The starting design is an antibody Fv against the target "Microcin J25-processing protein McjB C-terminal domain-containing protein" from Hyphomicrobiales. It sits mostly on target loops, its heavy chain facing charged residues and its light chain covering a more hydrophobic patch.

Target sequence: MQEFLEALAEIKAEFSAEPPMTDDELVEFATEFRDDLLGGQESKLMCAAVCWPLASYLRFCGVECKCVESDLGSVNHVWIKLADGRALDPNADQFNSEAKRWPAVYLGRRVELHI

Starting design: VH: QVQLQQSGAELARPGASVKLSCKASGYTFTEHAMSWVKQRTGQGLEWIGENYPGYSTTYHNEKFRGKATLTADKSSSTAYVQLSSLTSEDSAVYFCARLSDDYYYDYWGQGTLVTVSA VL: DVLMTQTPLSLPVSLGDQASISCRSSQSLLTKFGKNFLEWYLQKPGQSPKLLIYKASKRASGVPDRFSGSGSGTDFTLKISRVEAEDLGVYYCFQYSELPDTFGGGTKLEIK

Predicted complex (target, then binder):
């Protein structure tokens, strides 16, 4: 965790315009964060436990975002809403099935998990 | 009160480009995607795509790749669609529409008529 | 692309009649969580489209209760219990289950 945060800070220092994280950097950071927190366990039922501290670290790094909750009927799903309204979801793969495979970390327009 | 004010009608020749604007007010511009919708005279609605301000991220209907370019300017809270290589098929009214948190278009601009004629 | 087919193309009515508009999608709009990614919009003459119904059956704020949406999966219906003059215009269904988002071809509600 700390080593990854330090690497992100170094990457930011290389950009003269000080932009927010790119999409690839967001996905990479969220992946490392969830894997460290989960310790190799599946993300099922852990969405709030991952999202809350992840959103806090992202805000520390200058990424404007917040945790939100979707009511999916049989389960409530917590994910991170980026400032532009897109979804960053470090627990998307908990919804894997034969019909649909999700990436471990989803970044994109809101889909059935977020609406 | 949310408002989307679109630019005025455009008259253009084939092969030209036009850039239409949609100025947003009454909400935080960067918190909502802006979608664009085409309607040829007397015909239905066709989804062009949506732009997420500040990230330069756009999700397109592939029919409009290369034809329509969606951009935004955060400092002026204005969304744009640029139509290139105009033909008579591009003559239409173009609407901007704001995407709500519940994933429906809750506010629409008044539309901009584009007329392409020789 | 998800094809959205509306019937009828034109629906002439008298004021006070009940109206029913059908929308079929080429694939299911029902998520595994029981939500239908289907909306209904009304475009009155000379105006921008306006949301009526979202998630197949939920009325948008300010929409009169004479409008109701029903259906699931691939078959959806918009009903107007008593048509008023302000209801005239073109009705569109819209899906956002798969990119690109697509509209139906429209149903024009008009006076006989």
């Amino acid at each position: 965790m700390q080593e990854f945060l330090e690497a992100l800070a170094e990457i930011k220092a290389e950009f003269s315009a000080e932009p927010p994280m790119t999409d690839d950097e967001l996905v990479e950071f969220a992946t490392e964060f969830r894997d460290d927190l989960l310790g190799g366990q599946e993300s099922k039922l852990m969405c709030a436990a991952v999202c809350w501290p992840l959103a806090s670290y992202l805000r520390f790094c200058g990424v404007e975002c917040k945790c939100v909750e979707s009511d999916l009927g049989s389960v409530n799903h917590v994910w991170i809403k980026l400032a532009d309204g897109r979804a960053l979801d470090p627990n998307a793969d908990q919804f894997n099935s034969e019909a649909k495979r999700w990436p471990a970390v989803y970044l994109g327009r809101r889909v059935e998990l977020h609406i | 009160q949310v408002q989307l004010q679109q630019s005025g009608a455009e008259l253009a020749r084939p092969g030209a480009s036009v850039k239409l604007s949609c100025k947003a007010s009454g909400y935080t511009f960067t918190e909502h995607a802006m979608s664009w919708v085409k309607q040829r005279t007397g015909q239905g609605l066709e989804w062009i795509g949506e732009n997420y301000p500040g990230y330069s991220t756009t999700y397109h209907n592939e029919k409009f790749r290369g034809k329509a370019t969606l951009t935004a300017d955060k400092s002026s809270s204005t969304a744009y669609v640029q139509l290139s290589s105009l033909t008579s098929e591009d003559s239409a009214v173009y609407f901007c529409a704001r995407l709500s948190d519940d994933y429906y278009y809750d506010y629409w601009g008044q539309g901009t008529l584009v007329t392409v004629s020789a | 692309d998800v094809l959205m087919t509306q019937t009828p193309l034109s629906l002439p009515v008298s004021l006070g009649d009940q109206a029913s508009i059908s929308c079929r999608s080429s694939q299911s709009l029902l998520t595994k969580f029981g939500k239908n990614f289907l909306e209904w919009y009304l475009q009155k003459p000379g105006q921008s489209p306006k949301l009526l119904i979202y998630k197949a059956s939920k009325r948008a704020s300010g929409v009169p209760d004479r409008f109701s949406g029903s259906g699931s999966g691939t078959d959806f219906t918009l009903k107007i219990s008593r048509v008023e003059a302000e209801d005239l215009g073109v009705y569109y269904c819209f899906q956002y289950s798969e990119l690109p988002d697509t509209f139906g071809g429209g149903t024009k509600l008009e006076i006989k």

Numbering runs sequentially along each chain, and residues without a heavy-chain or light-chain label belong to the target. All structures and outcomes here are computed predictions, untested by experiment.

## Step 1: Light-chain K32Q

Light-chain K32 hydrogen-bonds to the F95 backbone. Imagine a binder differing from the start only by K32Q: how would its predicted affinity compare?

Prediction: Higher, making this the best design so far. Glutamine keeps that bond and adds one from its backbone to E112, perhaps because a neutral side chain lets the loop settle better.

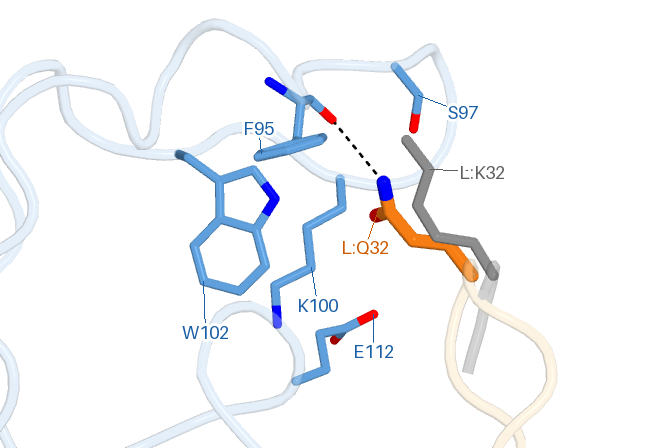
Light-chain K32Q near F95 and E112, with the old side chain gray, the new one orange and target residues blue. Dashes in these pictures mark polar contacts in a single prediction; a bond that most other predictions lack is treated as absent in the text.

## Step 2: Light-chain F33M

Light-chain F33 rests against L72, F95, E112 and L113. How does F33M affect modelled recognition?

Prediction: Recognition suffers, and the swap is dropped. Methionine reaches only L72 and F95, suggesting that this patch needs the ring's breadth.

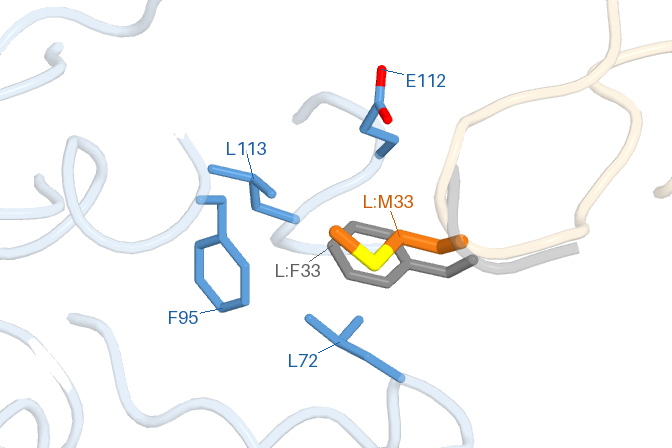
Light-chain F33M with L72, F95, E112 and L113.

## Step 3: Heavy-chain Y52W

Heavy-chain Y52 lies against D84, R86 and R109. Is predicted binding lower or higher after Y52W?

Prediction: Essentially the same, so tyrosine stays. Tryptophan meets K81, D84 and G85. New hydrogen bonds elsewhere, to E64 and D84, may offset the lost K81 salt bridge and R110 hydrogen bonds.

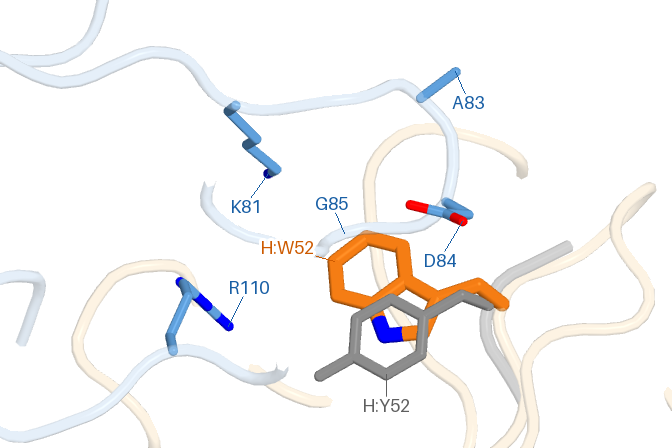
Heavy-chain Y52W near K81, D84 and G85, with the old binder laid onto the new pose.

## Step 4: Heavy-chain S100P, light-chain F33P

The backbone of heavy-chain S100 bonds to R110, while light-chain F33 covers the L72 patch. Is the double-proline variant expected to bind worse than the best design so far?

Prediction: Yes, and neither swap is kept. The R110 bond survives, but light-chain P33 loses F95 and L113, and hydrogen bonds to R109 and E112 disappear. The missing ring is a plausible cause, though either proline could contribute.

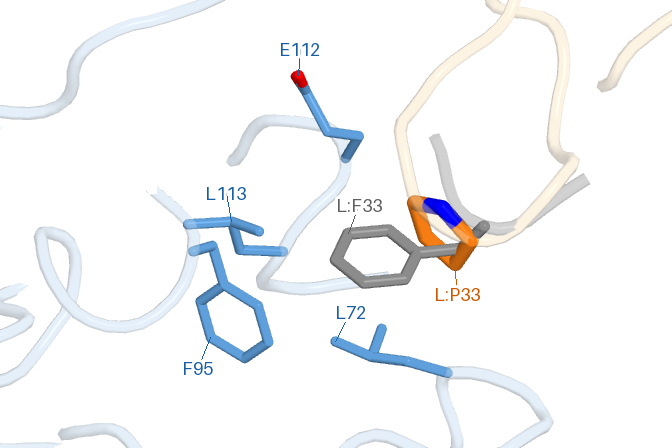
Light-chain F33P with L72, F95, E112 and L113.

## Step 5: Light-chain T31A and F33Y

Light-chain T31 and F33 both touch E112. Imagine changing only these, to alanine and tyrosine: how would predicted affinity compare?

Prediction: Lower, so both are discarded. Alanine still touches E112, but tyrosine loses E112 and L113. Its hydroxyl may displace the ring, although the two effects cannot be separated.

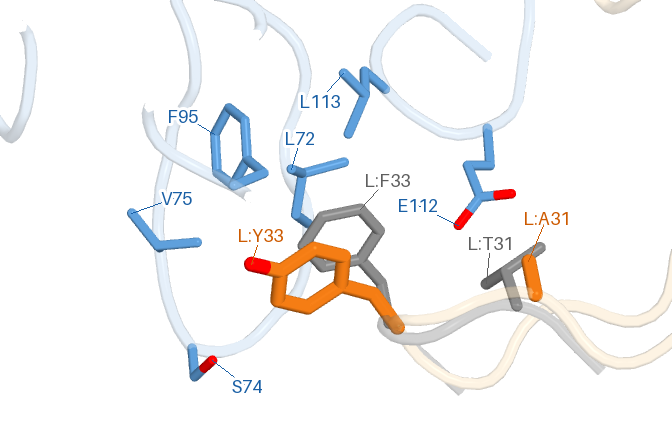
Light-chain T31A and F33Y near L72, F95, E112 and L113.

## Step 6: Heavy-chain D101N

Heavy-chain D101 forms a salt bridge with K81 and bonds through its backbone to R110. What does D101N do to modelled recognition?

Prediction: Recognition looks unchanged, and aspartate stays. Asparagine hydrogen-bonds to K81 and keeps the R110 bond, so the charge seems dispensable.

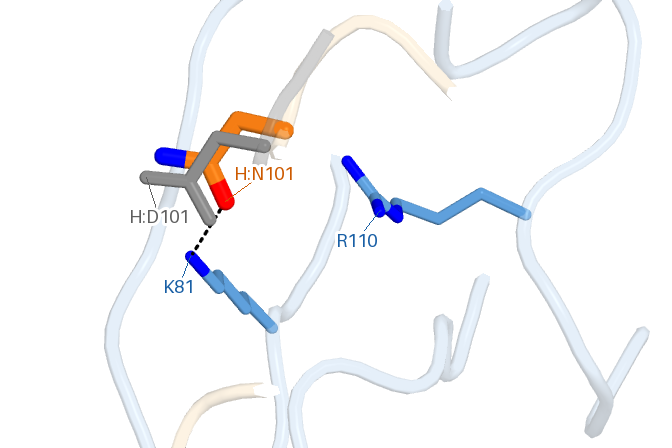
Heavy-chain D101N with K81 and R110.

## Step 7: Heavy-chain T57S and D102T

Heavy-chain T57 leans on R86, and heavy-chain D102 grazes I115. Is predicted binding lower or higher after T57S and D102T?

Prediction: Neither, and the pair is left behind. Serine adds hydrogen bonds to D23 and R86, while the new threonine still only skims I115. The contacts do not explain why nothing is gained.

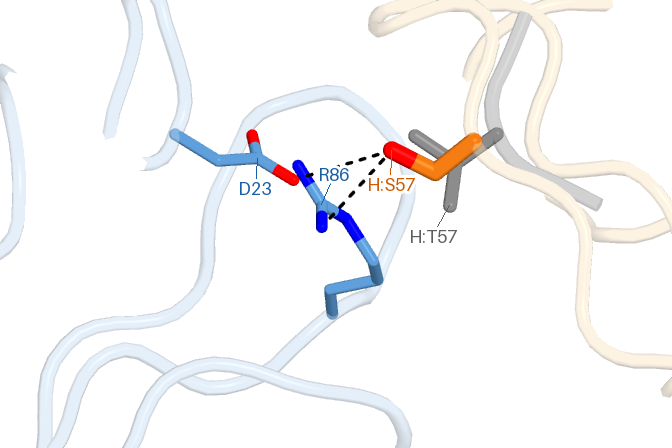
Heavy-chain T57S with D23 and R86.

## Step 8: Heavy-chain Y52F, light-chain F33Y

Heavy-chain Y52 contacts D84, R86 and R109, and light-chain F33 covers the L72 patch. Is a variant that removes the first ring's hydroxyl and adds one to the second expected to bind worse?

Prediction: Yes, far worse, and it is dropped. Heavy-chain F52 keeps those neighbours, but light-chain Y33 loses F95, and hydrogen bonds to R109 and E112 vanish elsewhere. Tyrosine may again fit poorly, but neither swap is isolated.

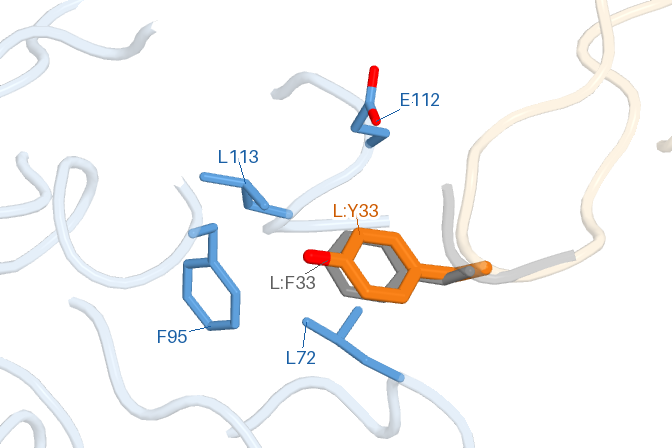
Light-chain F33Y with L72, F95, E112 and L113.

## Step 9: Heavy-chain Y55I and D101Q

In the best design so far, heavy-chain Y55 touches P19 and D84, and heavy-chain D101 pairs with K81. With only Y55I and D101Q added, how would predicted affinity compare?

Prediction: Lower, so neither is retained. Isoleucine trades P19 for R86, and glutamine replaces the salt bridge with a hydrogen bond. A wholly nonpolar group may suit D84 and R86 poorly, or glutamine may be too long.

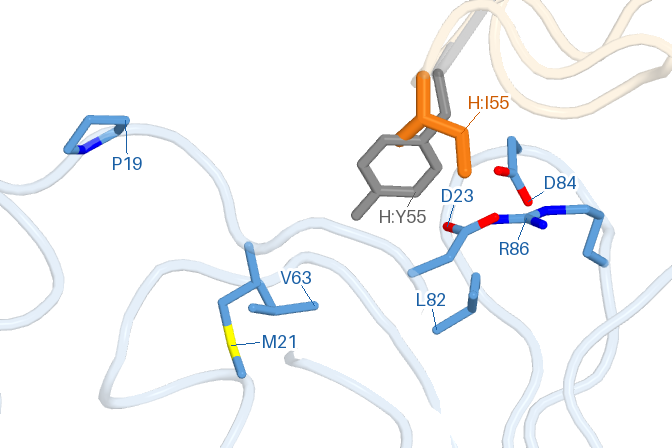
Heavy-chain Y55I near P19, D84 and R86.

## Step 10: Light-chain Y96F

Light-chain Y96 only brushes R109 and I115. How does Y96F affect modelled recognition?

Prediction: It looks essentially the same, and the swap is not adopted. Phenylalanine rests on I115 and its backbone bonds to R109. The hydroxyl apparently contributes little.

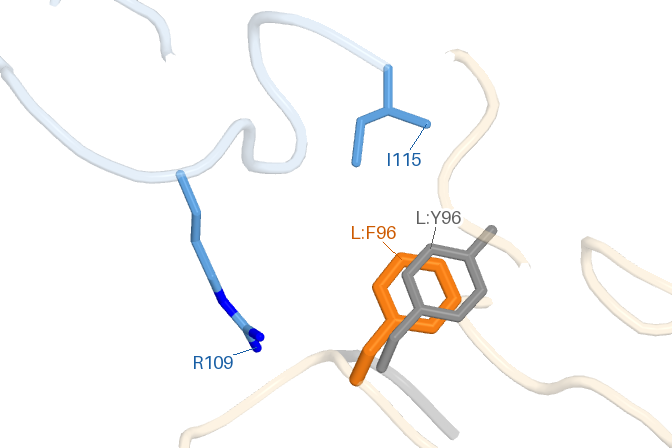
Light-chain Y96F with R109 and I115.

## Step 11: Heavy-chain Y55W

Heavy-chain Y55 sits against P19 and D84. Is predicted binding lower or higher after Y55W?

Prediction: Neither, so the design stays as it is. Tryptophan additionally reaches P20, L26, V63 and L82, suggesting that more hydrophobic contact here is not enough to help.

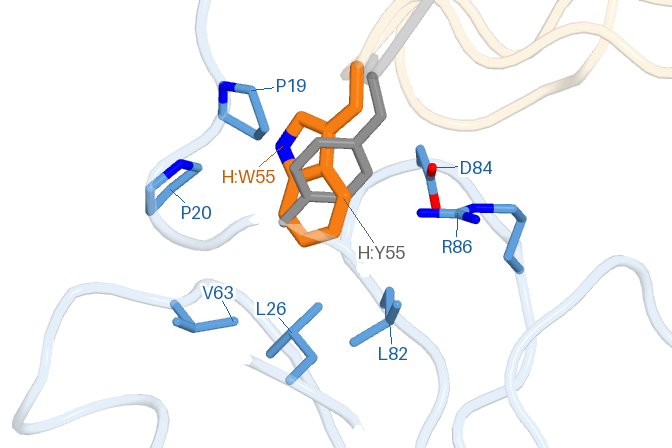
Heavy-chain Y55W near P19, P20, L26, V63, L82 and D84.

## Step 12: Light-chain Q32L and F37L

Light-chain Q32 bonds to F95 and E112, and light-chain F37 lies against E112 and I115. Is a variant with leucine at both positions expected to bind worse?

Prediction: Yes, and it is set aside. Light-chain L32 loses the F95 bond, light-chain L37 scarcely reaches I115, and a heavy-chain bond to R110 disappears. Lost hydrogen bonding and looser packing may both matter.

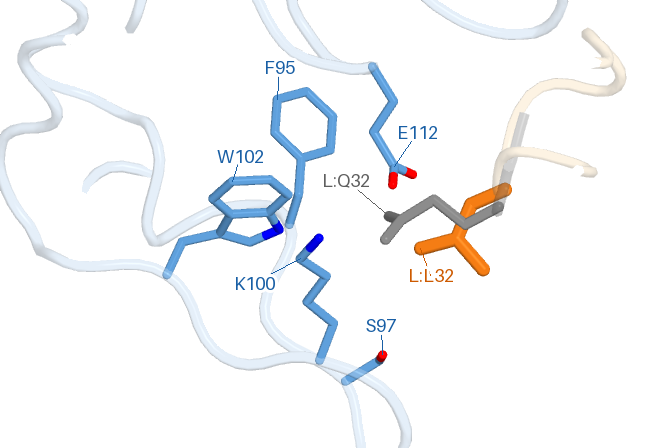
Light-chain Q32L near F95 and E112.

## Step 13: Light-chain D101N

Light-chain D101 forms a salt bridge with R109. Imagine D101N as the only difference from the best design so far: how would predicted affinity compare?

Prediction: Lower, so aspartate remains. Asparagine hardly contacts R109, and new contacts elsewhere with R110 and I115 do not compensate. Since the two side chains are similar in size, charge is probably what counts.

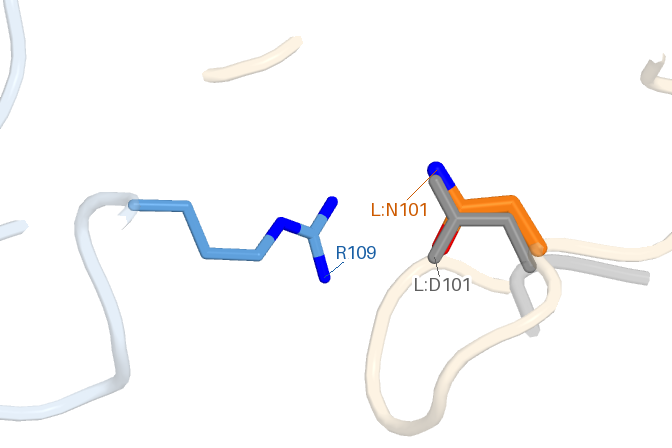
Light-chain D101N with R109.

## Step 14: Heavy-chain Y59Q, light-chain Q32F

Heavy-chain Y59 touches R86 and R109 and bonds to the R109 backbone, while light-chain Q32 bonds to F95 and E112. What do Y59Q and Q32F do to modelled recognition?

Prediction: Recognition suffers, and both are dropped. The new glutamine makes no lasting contact, and phenylalanine merely grazes E112. Either lost anchor could account for the decline.

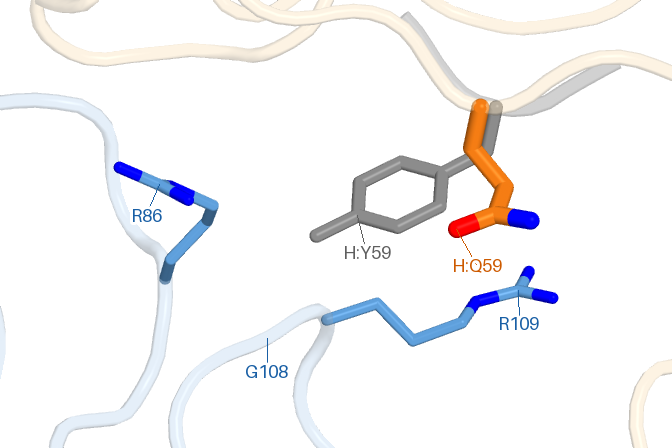
Heavy-chain Y59Q with R86, G108 and R109.

## Step 15: Heavy-chain Y55S

Heavy-chain Y55 rests on P19 and D84. Is predicted binding lower or higher after Y55S?

Prediction: Higher, and this becomes the best design so far. Serine gives up P19 but hydrogen-bonds to D84 and R86, while heavy-chain Y52 leaves D84. A small polar group seems to suit this charged pair better than tyrosine, isoleucine or tryptophan.

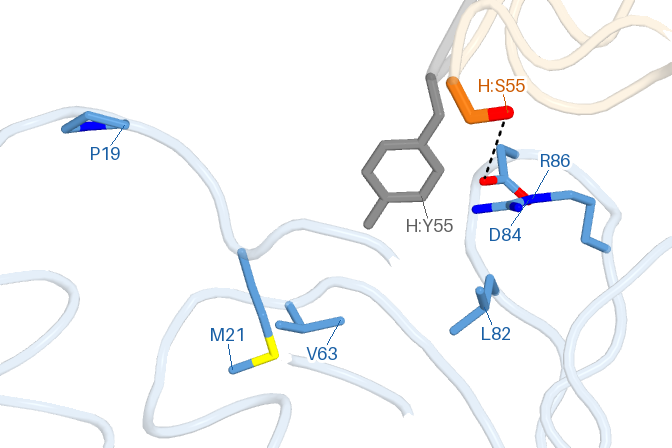
Heavy-chain Y55S near P19, D84 and R86.

## Step 16: Light-chain Y96P and S97I

Light-chain Y96 now rests on I115, while light-chain S97 has no stable target contact. Is the variant with Y96P and S97I expected to bind worse?

Prediction: No, it is better, and both swaps are kept. Proline's backbone bonds to R109, and isoleucine lightly brushes R109 and I115. Heavy-chain Y103 and light-chain F33 gain bonds to the backbones of R110 and S74 respectively, though some contact with E112 and I115 goes. Step 10 gains the R109 bond without benefit, so a wider resettling of the loops seems the likelier cause, with neither swap credited alone.

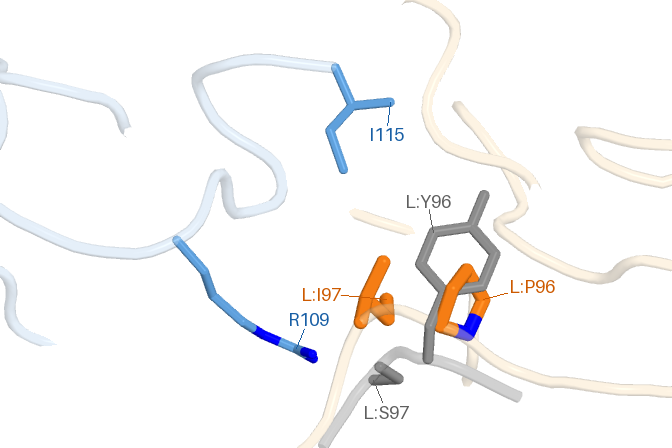
Light-chain Y96P and S97I with R109 and I115.

## What this target wants

The overall best design combines heavy-chain Y55S with light-chain K32Q, Y96P and S97I. It is predicted to bind far better than the start, with a confidently modelled interface.

Final design: VH: QVQLQQSGAELARPGASVKLSCKASGYTFTEHAMSWVKQRTGQGLEWIGENYPGSSTTYHNEKFRGKATLTADKSSSTAYVQLSSLTSEDSAVYFCARLSDDYYYDYWGQGTLVTVSA VL: DVLMTQTPLSLPVSLGDQASISCRSSQSLLTQFGKNFLEWYLQKPGQSPKLLIYKASKRASGVPDRFSGSGSGTDFTLKISRVEAEDLGVYYCFQPIELPDTFGGGTKLEIK

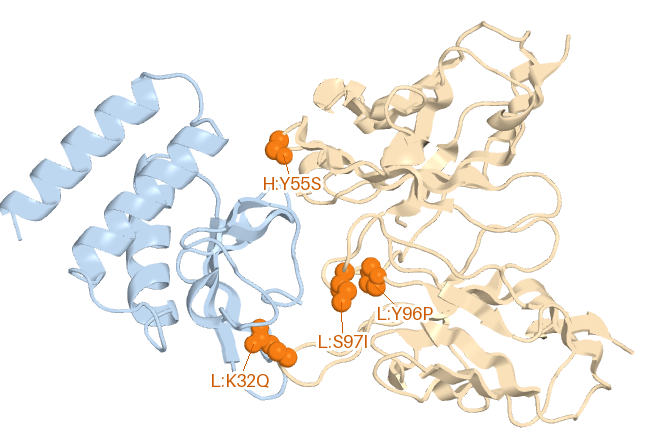
The whole final complex, with the target pale blue, the binder pale orange and side chains that differ from the start as orange spheres.

The predictions favor surrounding R109 with acids, heavy-chain E50 and light-chain D101, and with the rings of heavy-chain Y52 and Y59. They favor phenylalanine at light-chain 33 against L72, F95 and L113, glutamine at light-chain 32 for the F95 backbone, and serine at heavy-chain 55 beside D84 and R86. Proline and isoleucine at light-chain 96 and 97 are supported as a pair.

They argue against neutralizing light-chain D101 or replacing light-chain F33, although heavy-chain D101 tolerates asparagine. Less certainly, because the swaps come in pairs, they discourage hydrophobic residues at light-chain 32 and removing the rings of light-chain F37 or heavy-chain Y59. Extra bulk at heavy-chain 52 or 55 brings no predicted gain.